Scientist: The target is a type II toxin-antitoxin system RelE/ParE family toxin: MFNLELSPDAFKFLKKSTKEVVSRVMNKIDKLREEPFPSDVKRIVNRKEKIFRVRVGDYRIQYIVDQTKNTIIISQIAKRARAY

The starting nanobody is: ELQLVESGGGLVQAGGSLTVSCAASGRTSRIEFMGWSRQAPGKERELVAGIQKDGKINYADSVKGRFTISRDNAKNTLYLQMNSLKPEDTAMYYCAAFLAFYDSSGNPIFRLYWGQGTQVTVSG

Backbone model:
């Protein structure tokens, strides 16, 4: 199971969200800790870094998998319109 | 390292009350958020109540008016007082905390910690 880190932007998003949204997003993140590359994952290809994206309802979760530290880093959580 | 230890779970009749506690030890000065989640068998984990470092409190709609979260900063202990309990409140109750850490460049990162949980069973 991977360790979990959140960026300031991701943490700020969760602080502003309803408990229902937080529960749904965190359940998806917990599944990523077990399987970081689920069938619905998308890689953002125009970046030098390998940044991955998954969806939960109207929201997108962008993350990095640091396998040397066994850590998933949640870089952004945003509503569907923009994830960057 | 931060440790979270829940206690106070048990069996209670429907309509009854119960308070669960979460004692935090370790790097407690770094805590930015504490909260309670619950997981019933066969269900996903649900965030029930949370309290931010600035004291802002939020509840899930399913428990508003029945549950009260509070924190004793001197004891580093989080409480959840549960009143008017229903069989649907039966679950393992987990304490959660987000802690702030700083990388070598001084940028904050946030780490999530969980307790082992305490079982609450409401018989109807």
């Amino acid at each position: 199971m991977f360790n979990l880190e959140l960026s300031p932007d991701a943490f700020k998003f969760l602080k502003k969200s309803t408990k229902e949204v937080v529960s749904r997003v965190m359940n998806k993140i917990d599944k990523l800790r077990e399987e970081p590359f689920p069938s619905d994952v998308k890689r953002i290809v125009n970046r030098k870094e390998k940044i991955f994206r998954v969806r939960v309802g109207d929201y997108r979760i962008q993350y990095i998998v640091d396998q040397t530290k066994n850590t998933i880093i949640i870089s952004q959580i945003a509503k569907r319109a923009r994830a960057y | 390292e931060l440790q979270l230890v829940e206690s106070g779970g048990g069996l209670v009749q429907a309509g009854g009350s119960l308070t669960v506690s979460c004692a935090a030890s370790g790097r407690t000065s770094r805590i930015e958020f504490m909260g309670w989640s619950r997981q019933a068998p066969g269900k996903e984990r649900e965030l029930v109540a949370g309290i931010q470092k600035d004291g802002k409190i939020n509840y899930a709609d399913s428990v508003k008016g029945r549950f009260t979260i509070s924190r004793d900063n001197a004891k580093n202990t989080l409480y959840l007082q549960m009143n008017s309990l229903k069989p649907e409140d039966t679950a393992m109750y987990y304490c959660a905390a987000f802690l702030a850490f700083y990388d070598s460049s001084g940028n904050p990162i946030f780490r999530l910690y969980w307790g082992q949980g305490t079982q609450v069973t409401v018989s109807g």

Colleague: All structures and outcomes here are computational predictions about the interface, not measurements.

Scientist: Numbering each chain sequentially, is the nanobody mutant p.Glu32Leu/p.Leu112Met likely to hurt the interaction?

Colleague: Yes, it is predicted to hurt it badly. In the starting design, our baseline, Glu32 in CDR1 rests against target Phe11, and Leu112 in CDR3 against target Leu4. The mutant cannot be placed reliably on the target, so its contacts are unknown, and neither substitution can be blamed alone.

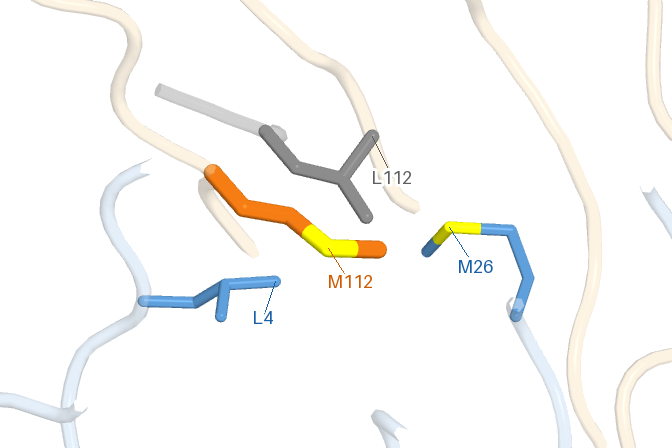
The p.Leu112Met site with target Leu4 and Met26, showing the old side chain in gray, the new in orange and target residues in blue. The close-ups each come from a single predicted structure, whose polar contacts are dashed; the description keeps to bonds found in a majority of the models.

Scientist: Should I expect p.Arg111Trp to boost binding?

Colleague: No, expect a steep decline. Arg111 in CDR3 forms a salt bridge with Glu5 on a target strand, and with tryptophan no dependable binding arrangement emerges. The cause could be the lost charge, the bulky ring, or both.

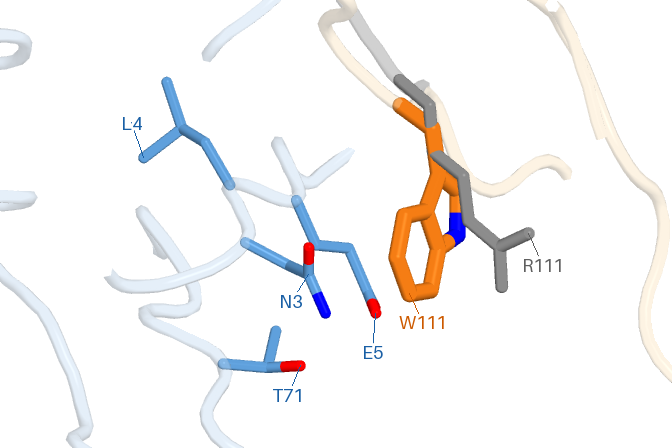
The p.Arg111Trp substitution beside target Asn3, Leu4, Glu5 and Thr71.

Scientist: Is p.Phe110Met bad news for binding?

Colleague: Yes, predicted binding suffers greatly. Phe110 in CDR3 makes a backbone-to-backbone hydrogen bond with target Leu6 and nestles against target Leu6, Ser7, Pro8 and Phe11. With methionine, the nanobody's placement becomes uncertain. A flexible chain probably cannot replace the broad, rigid face of the ring, even though both are hydrophobic.

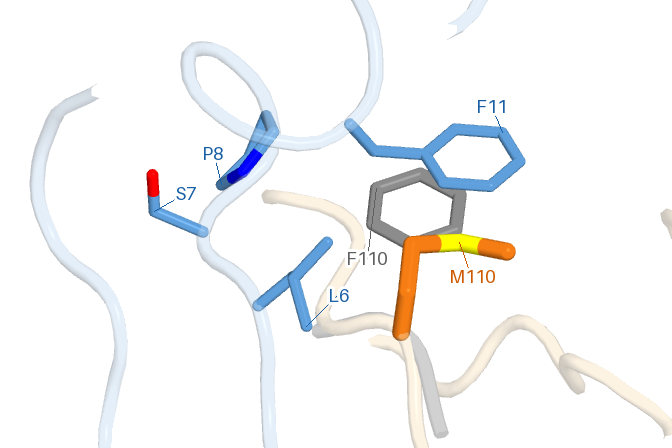
The p.Phe110Met substitution among target Leu6, Ser7, Pro8 and Phe11.

Scientist: What about p.Tyr59Ala/p.Phe98Leu: good idea or bad?

Colleague: Bad idea; modelled binding drops. Phe98 in CDR3 reaches target Leu6 and Phe11, whereas leucine keeps only Phe11. Position 59 in CDR2 just grazes target Lys19 either way, though neighboring Asn58 loses its contact with that lysine. Either substitution could contribute.

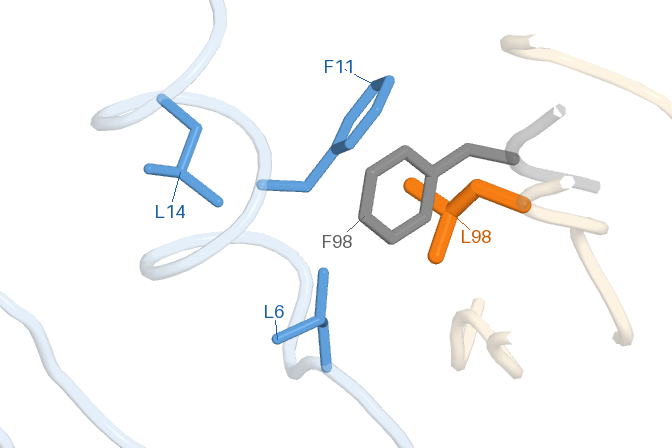
The p.Phe98Leu substitution with target Leu6, Phe11 and Leu14.

Scientist: By your best estimate, does p.Asn58Asp strengthen, weaken or preserve binding?

Colleague: It strengthens it, by this prediction. Asn58 in CDR2 lies against Lys19 on a target helix. Aspartate, nearly the same shape, keeps that contact and adds a salt bridge to the lysine, which likely explains the gain. This mutant becomes the baseline.

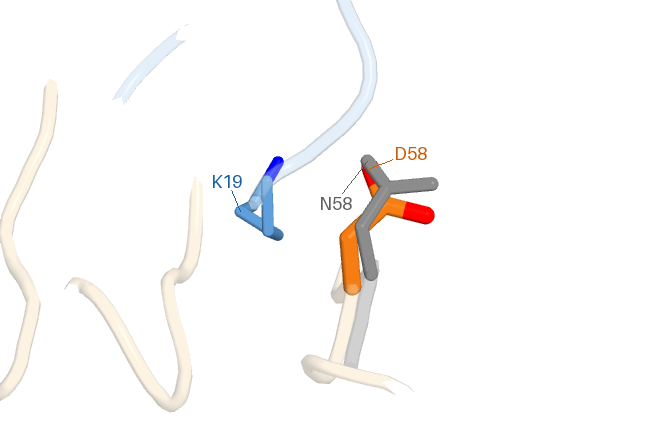
The p.Asn58Asp substitution next to target Lys19.

Scientist: Would you tag p.Glu32Asp/p.Asp58Ser as better, worse or a tie?

Colleague: Worse, as computed. The nanobody's Asp32 still touches target Phe11 and gains a salt bridge to target Lys15, but Ser58 offers target Lys19 only a hydrogen bond in place of packing and charge pairing. Nanobody Phe110 also loses its packing with target Leu6 and Ser7. The new salt bridge apparently cannot cover those losses.

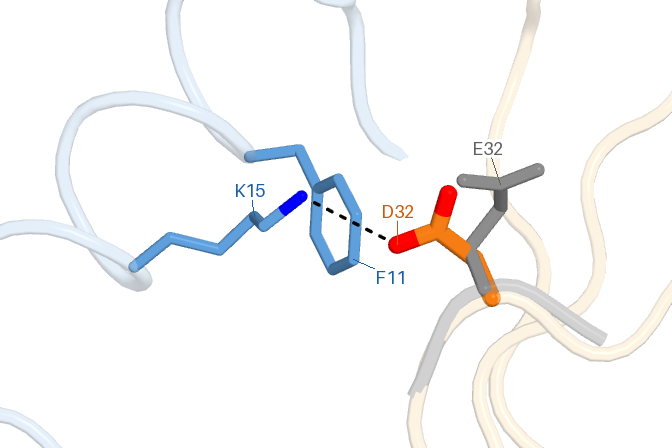
The p.Glu32Asp substitution with target Phe11 and Lys15.

Scientist: Is p.Asp58Leu likely to harm the interaction?

Colleague: Yes, the predicted harm is large. Leucine still leans on target Lys19 but cannot pair with its charge. Other contacts go too: nanobody Arg45's backbone hydrogen bond to target Asn27, Leu47's contact with target Lys19, and Ile109's with target Glu5. The salt bridge may help seat the wider interface.

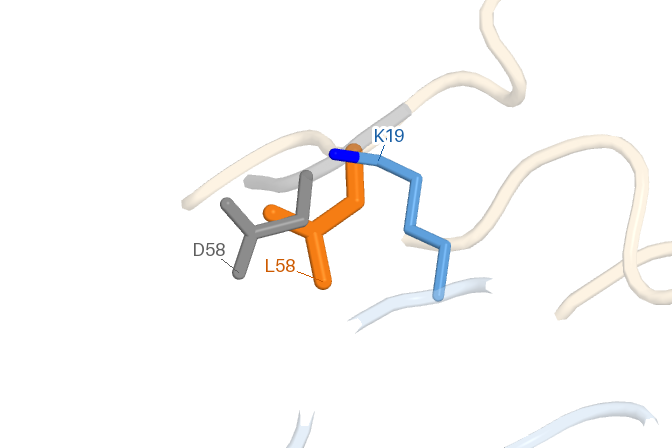
The p.Asp58Leu substitution next to target Lys19.

Scientist: Should I expect a boost from p.Phe33Leu?

Colleague: Yes, a boost is predicted. Phe33 in CDR1 hardly meets target Phe11, while leucine settles against it. The smaller, branched side chain seems to fit beside the target's ring more easily. Leu33 joins Asp58 in the baseline.

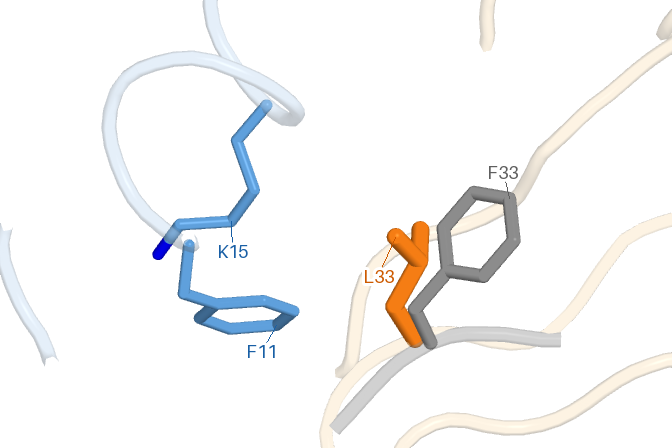
The p.Phe33Leu substitution with target Phe11 and Lys15.

Scientist: Frankly, is p.Leu33Phe/p.Phe110Tyr bad news?

Colleague: Yes, computed binding suffers. Restoring phenylalanine at nanobody position 33 gives up the steady contact with target Phe11, while Tyr110 keeps the backbone bond and packing that Phe110 had. Since leucine alone helped at 33, its reversal is the likelier cause.

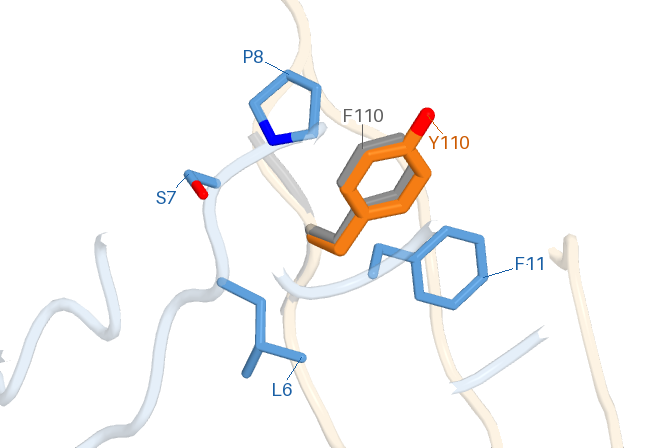
The p.Phe110Tyr substitution among target Leu6, Ser7, Pro8 and Phe11.

Scientist: Is p.Phe110His a good idea or a bad one?

Colleague: A bad one; predicted binding drops sharply. Histidine preserves the backbone hydrogen bond with target Leu6 but packs only against target Phe11, letting go of Leu6, Ser7 and Pro8. Its smaller, more polar ring probably covers this largely nonpolar patch poorly, and the backbone bond alone appears insufficient.

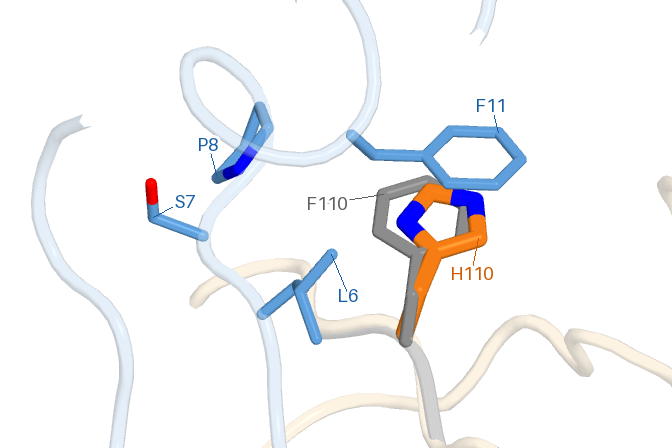
The p.Phe110His substitution among target Leu6, Ser7, Pro8 and Phe11.

Scientist: Does p.Pro108Leu/p.Arg111Val strengthen, weaken or preserve binding?

Colleague: It strengthens it, by the computed estimate, and both CDR3 substitutions enter the baseline. Leu108 meets target Pro8 as proline did. Val111 gives up arginine's salt bridge and packing with target Glu5, merely brushing that residue and target Leu4, and nanobody Phe110 stops packing against target Leu6. These contacts don't explain the gain, and neither substitution can take the credit alone.

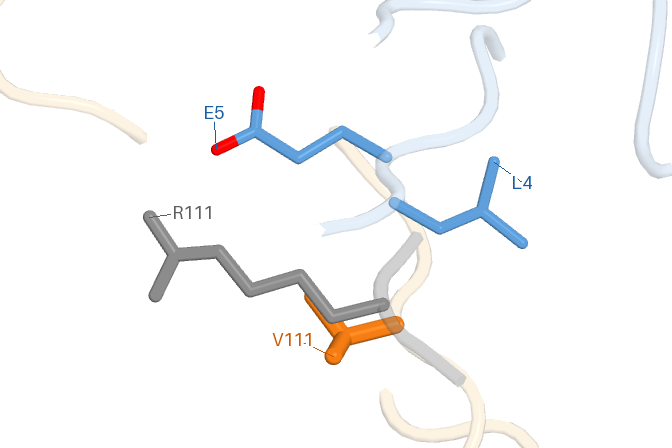
The p.Arg111Val substitution beside target Leu4 and Glu5.

Scientist: On this baseline, is p.Phe110Met better, worse or a tie?

Colleague: Far worse, in the prediction. Nanobody Phe110 still bonds to the backbone of target Leu6 and covers target Ser7, Pro8 and Phe11, while methionine again leaves no trustworthy complex. Seeing this in both backgrounds suggests that the ring itself matters.

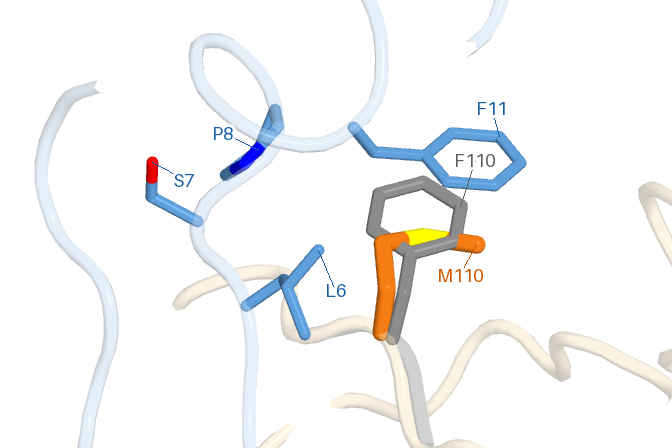
The p.Phe110Met substitution with target Leu6, Ser7, Pro8 and Phe11.

Scientist: Could you tell me whether p.Gln52Trp is likely to hurt?

Colleague: Yes, it is expected to hurt. Gln52 in CDR2 lies along target Lys15, and tryptophan extends to target Phe11 and Leu14 too. Nanobody Asp54 gains a salt bridge with target Lys15, nanobody Lys56 a hydrogen bond to that residue's backbone, and nanobody Glu44 a hydrogen bond to target Asn27. The added contacts leave the decline unexplained.

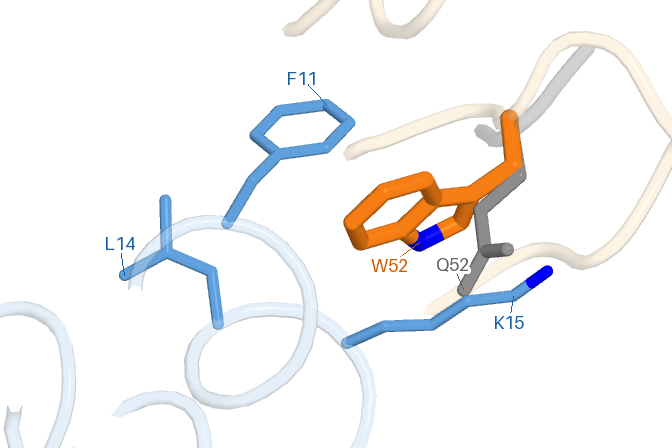
The p.Gln52Trp substitution with target Phe11, Leu14 and Lys15.

Scientist: Would p.Phe98Val/p.Leu108Ile boost binding?

Colleague: No, expect a decline. The baseline's Phe98 spans target Leu6, Phe11 and Leu14, but valine reaches only Phe11. Nanobody Ile108 keeps the contact with target Pro8. Lost hydrophobic coverage at 98 is a plausible cause, echoing the earlier leucine there, though neither mutant isolates that position.

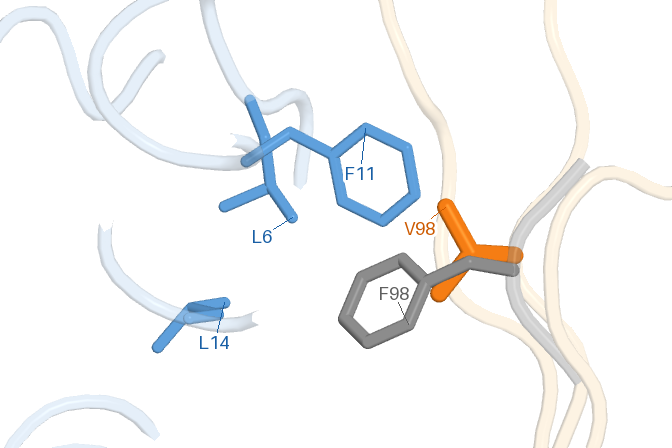
The p.Phe98Val substitution with target Leu6, Phe11 and Leu14.

Scientist: Is p.Phe110Tyr on its own bad news?

Colleague: No, it's neutral news: predicted binding is about the same. Tyrosine retains the backbone bond with target Leu6 and the contacts with target Pro8 and Phe11, losing only Ser7. The six-membered aromatic ring seems to supply what is needed, with no evident benefit from the hydroxyl. The baseline keeps Phe110.

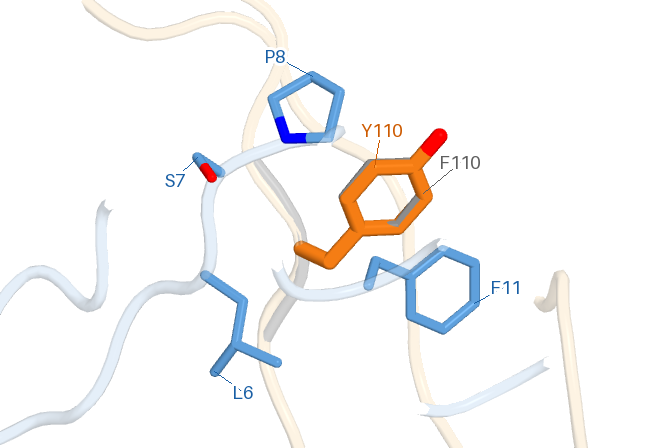
The p.Phe110Tyr substitution with target Leu6, Ser7, Pro8 and Phe11.

Scientist: And p.Gln52Tyr/p.Phe110Tyr, good idea or bad?

Colleague: Bad idea; modelled binding falls. Nanobody Tyr52 touches target Phe11 as well as Lys15, and nanobody Asp54 and Lys56 again engage that lysine, but Phe98 loses target Leu14. Tyr110 makes the same contacts as it did alone, when it was neutral, so suspicion falls on position 52.

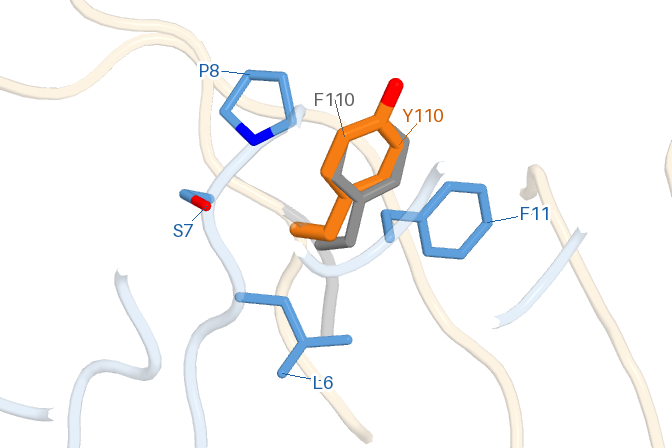
The p.Phe110Tyr site of this pair, with target Leu6, Ser7, Pro8 and Phe11.

Scientist: What is your estimate for p.Gln52Tyr/p.Val111Ala: stronger, weaker or unchanged?

Colleague: Weaker, by this prediction. Nanobody Tyr52 again adds target Phe11, with its neighbors Asp54 and Lys56 engaging target Lys15. Ala111, like valine, only skims target Leu4 and Glu5. Meanwhile nanobody Asp58 loses its salt bridge to target Lys19, and framework Leu47 loses both that lysine and its backbone hydrogen bond to target Ser23. A ring at 52 may gain local contacts at the expense of others.

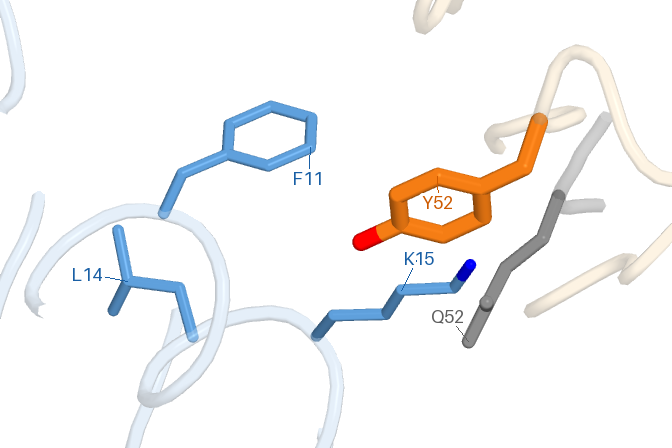
The p.Gln52Tyr substitution with target Phe11, Leu14 and Lys15.

Scientist: Better, worse or a tie for p.Gln52Trp/p.Val111Leu?

Colleague: Much worse, as computed. Nanobody Trp52 spreads beyond target Lys15 to Phe11 and Leu14, nanobody Asp54 and Lys56 bond to that lysine, and Leu111 sits more fully against target Glu5 than valine did. The drop exceeds that for tryptophan alone, so leucine may add a cost, but the contacts don't show why.

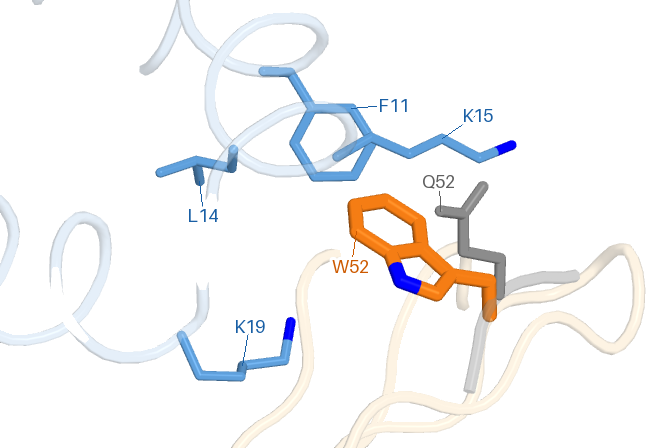
The p.Gln52Trp substitution with target Phe11, Leu14, Lys15 and Lys19.

Scientist: Which design comes out best overall?

Colleague: The one carrying p.Phe33Leu/p.Asn58Asp/p.Pro108Leu/p.Arg111Val. It is predicted to bind far better than the start, and its interface is modelled with confidence. Its sequence is: ELQLVESGGGLVQAGGSLTVSCAASGRTSRIELMGWSRQAPGKERELVAGIQKDGKIDYADSVKGRFTISRDNAKNTLYLQMNSLKPEDTAMYYCAAFLAFYDSSGNLIFVLYWGQGTQVTVSG

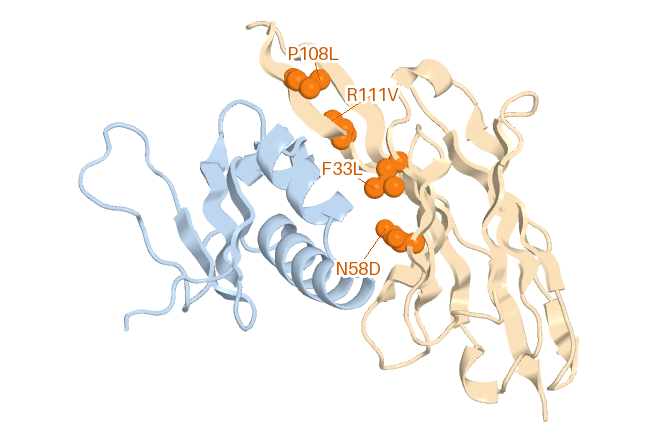
The whole final complex, with the target in pale blue, the nanobody in pale orange and the side chains that differ from the start as orange spheres.

Scientist: So what does this target want from a binder?

Colleague: The predictions favor well-fitted hydrophobic side chains around target Phe11: leucine at nanobody position 33, probably phenylalanine at 98 to reach target Leu6 and Leu14, and phenylalanine or tyrosine at 110, whose backbone pairs with target Leu6. They also favor aspartate at 58, opposite target Lys19. Leucine at 108 and valine at 111 are favored as a pair, so a salt bridge to target Glu5 appears dispensable.

The nanobody framework contributes as well, with Glu44 pairing with target Lys31, Arg45 bonding to target Asn27, and Leu47 meeting target Lys19, Val22 and Ser23, although no mutant tests those positions.

In the nanobody, the predictions disfavor methionine or histidine at 110, tryptophan at 111, losing the negative charge at 58, and probably smaller side chains at 98. At 52 they prefer glutamine to a large aromatic ring, even though the ring touches more of the target.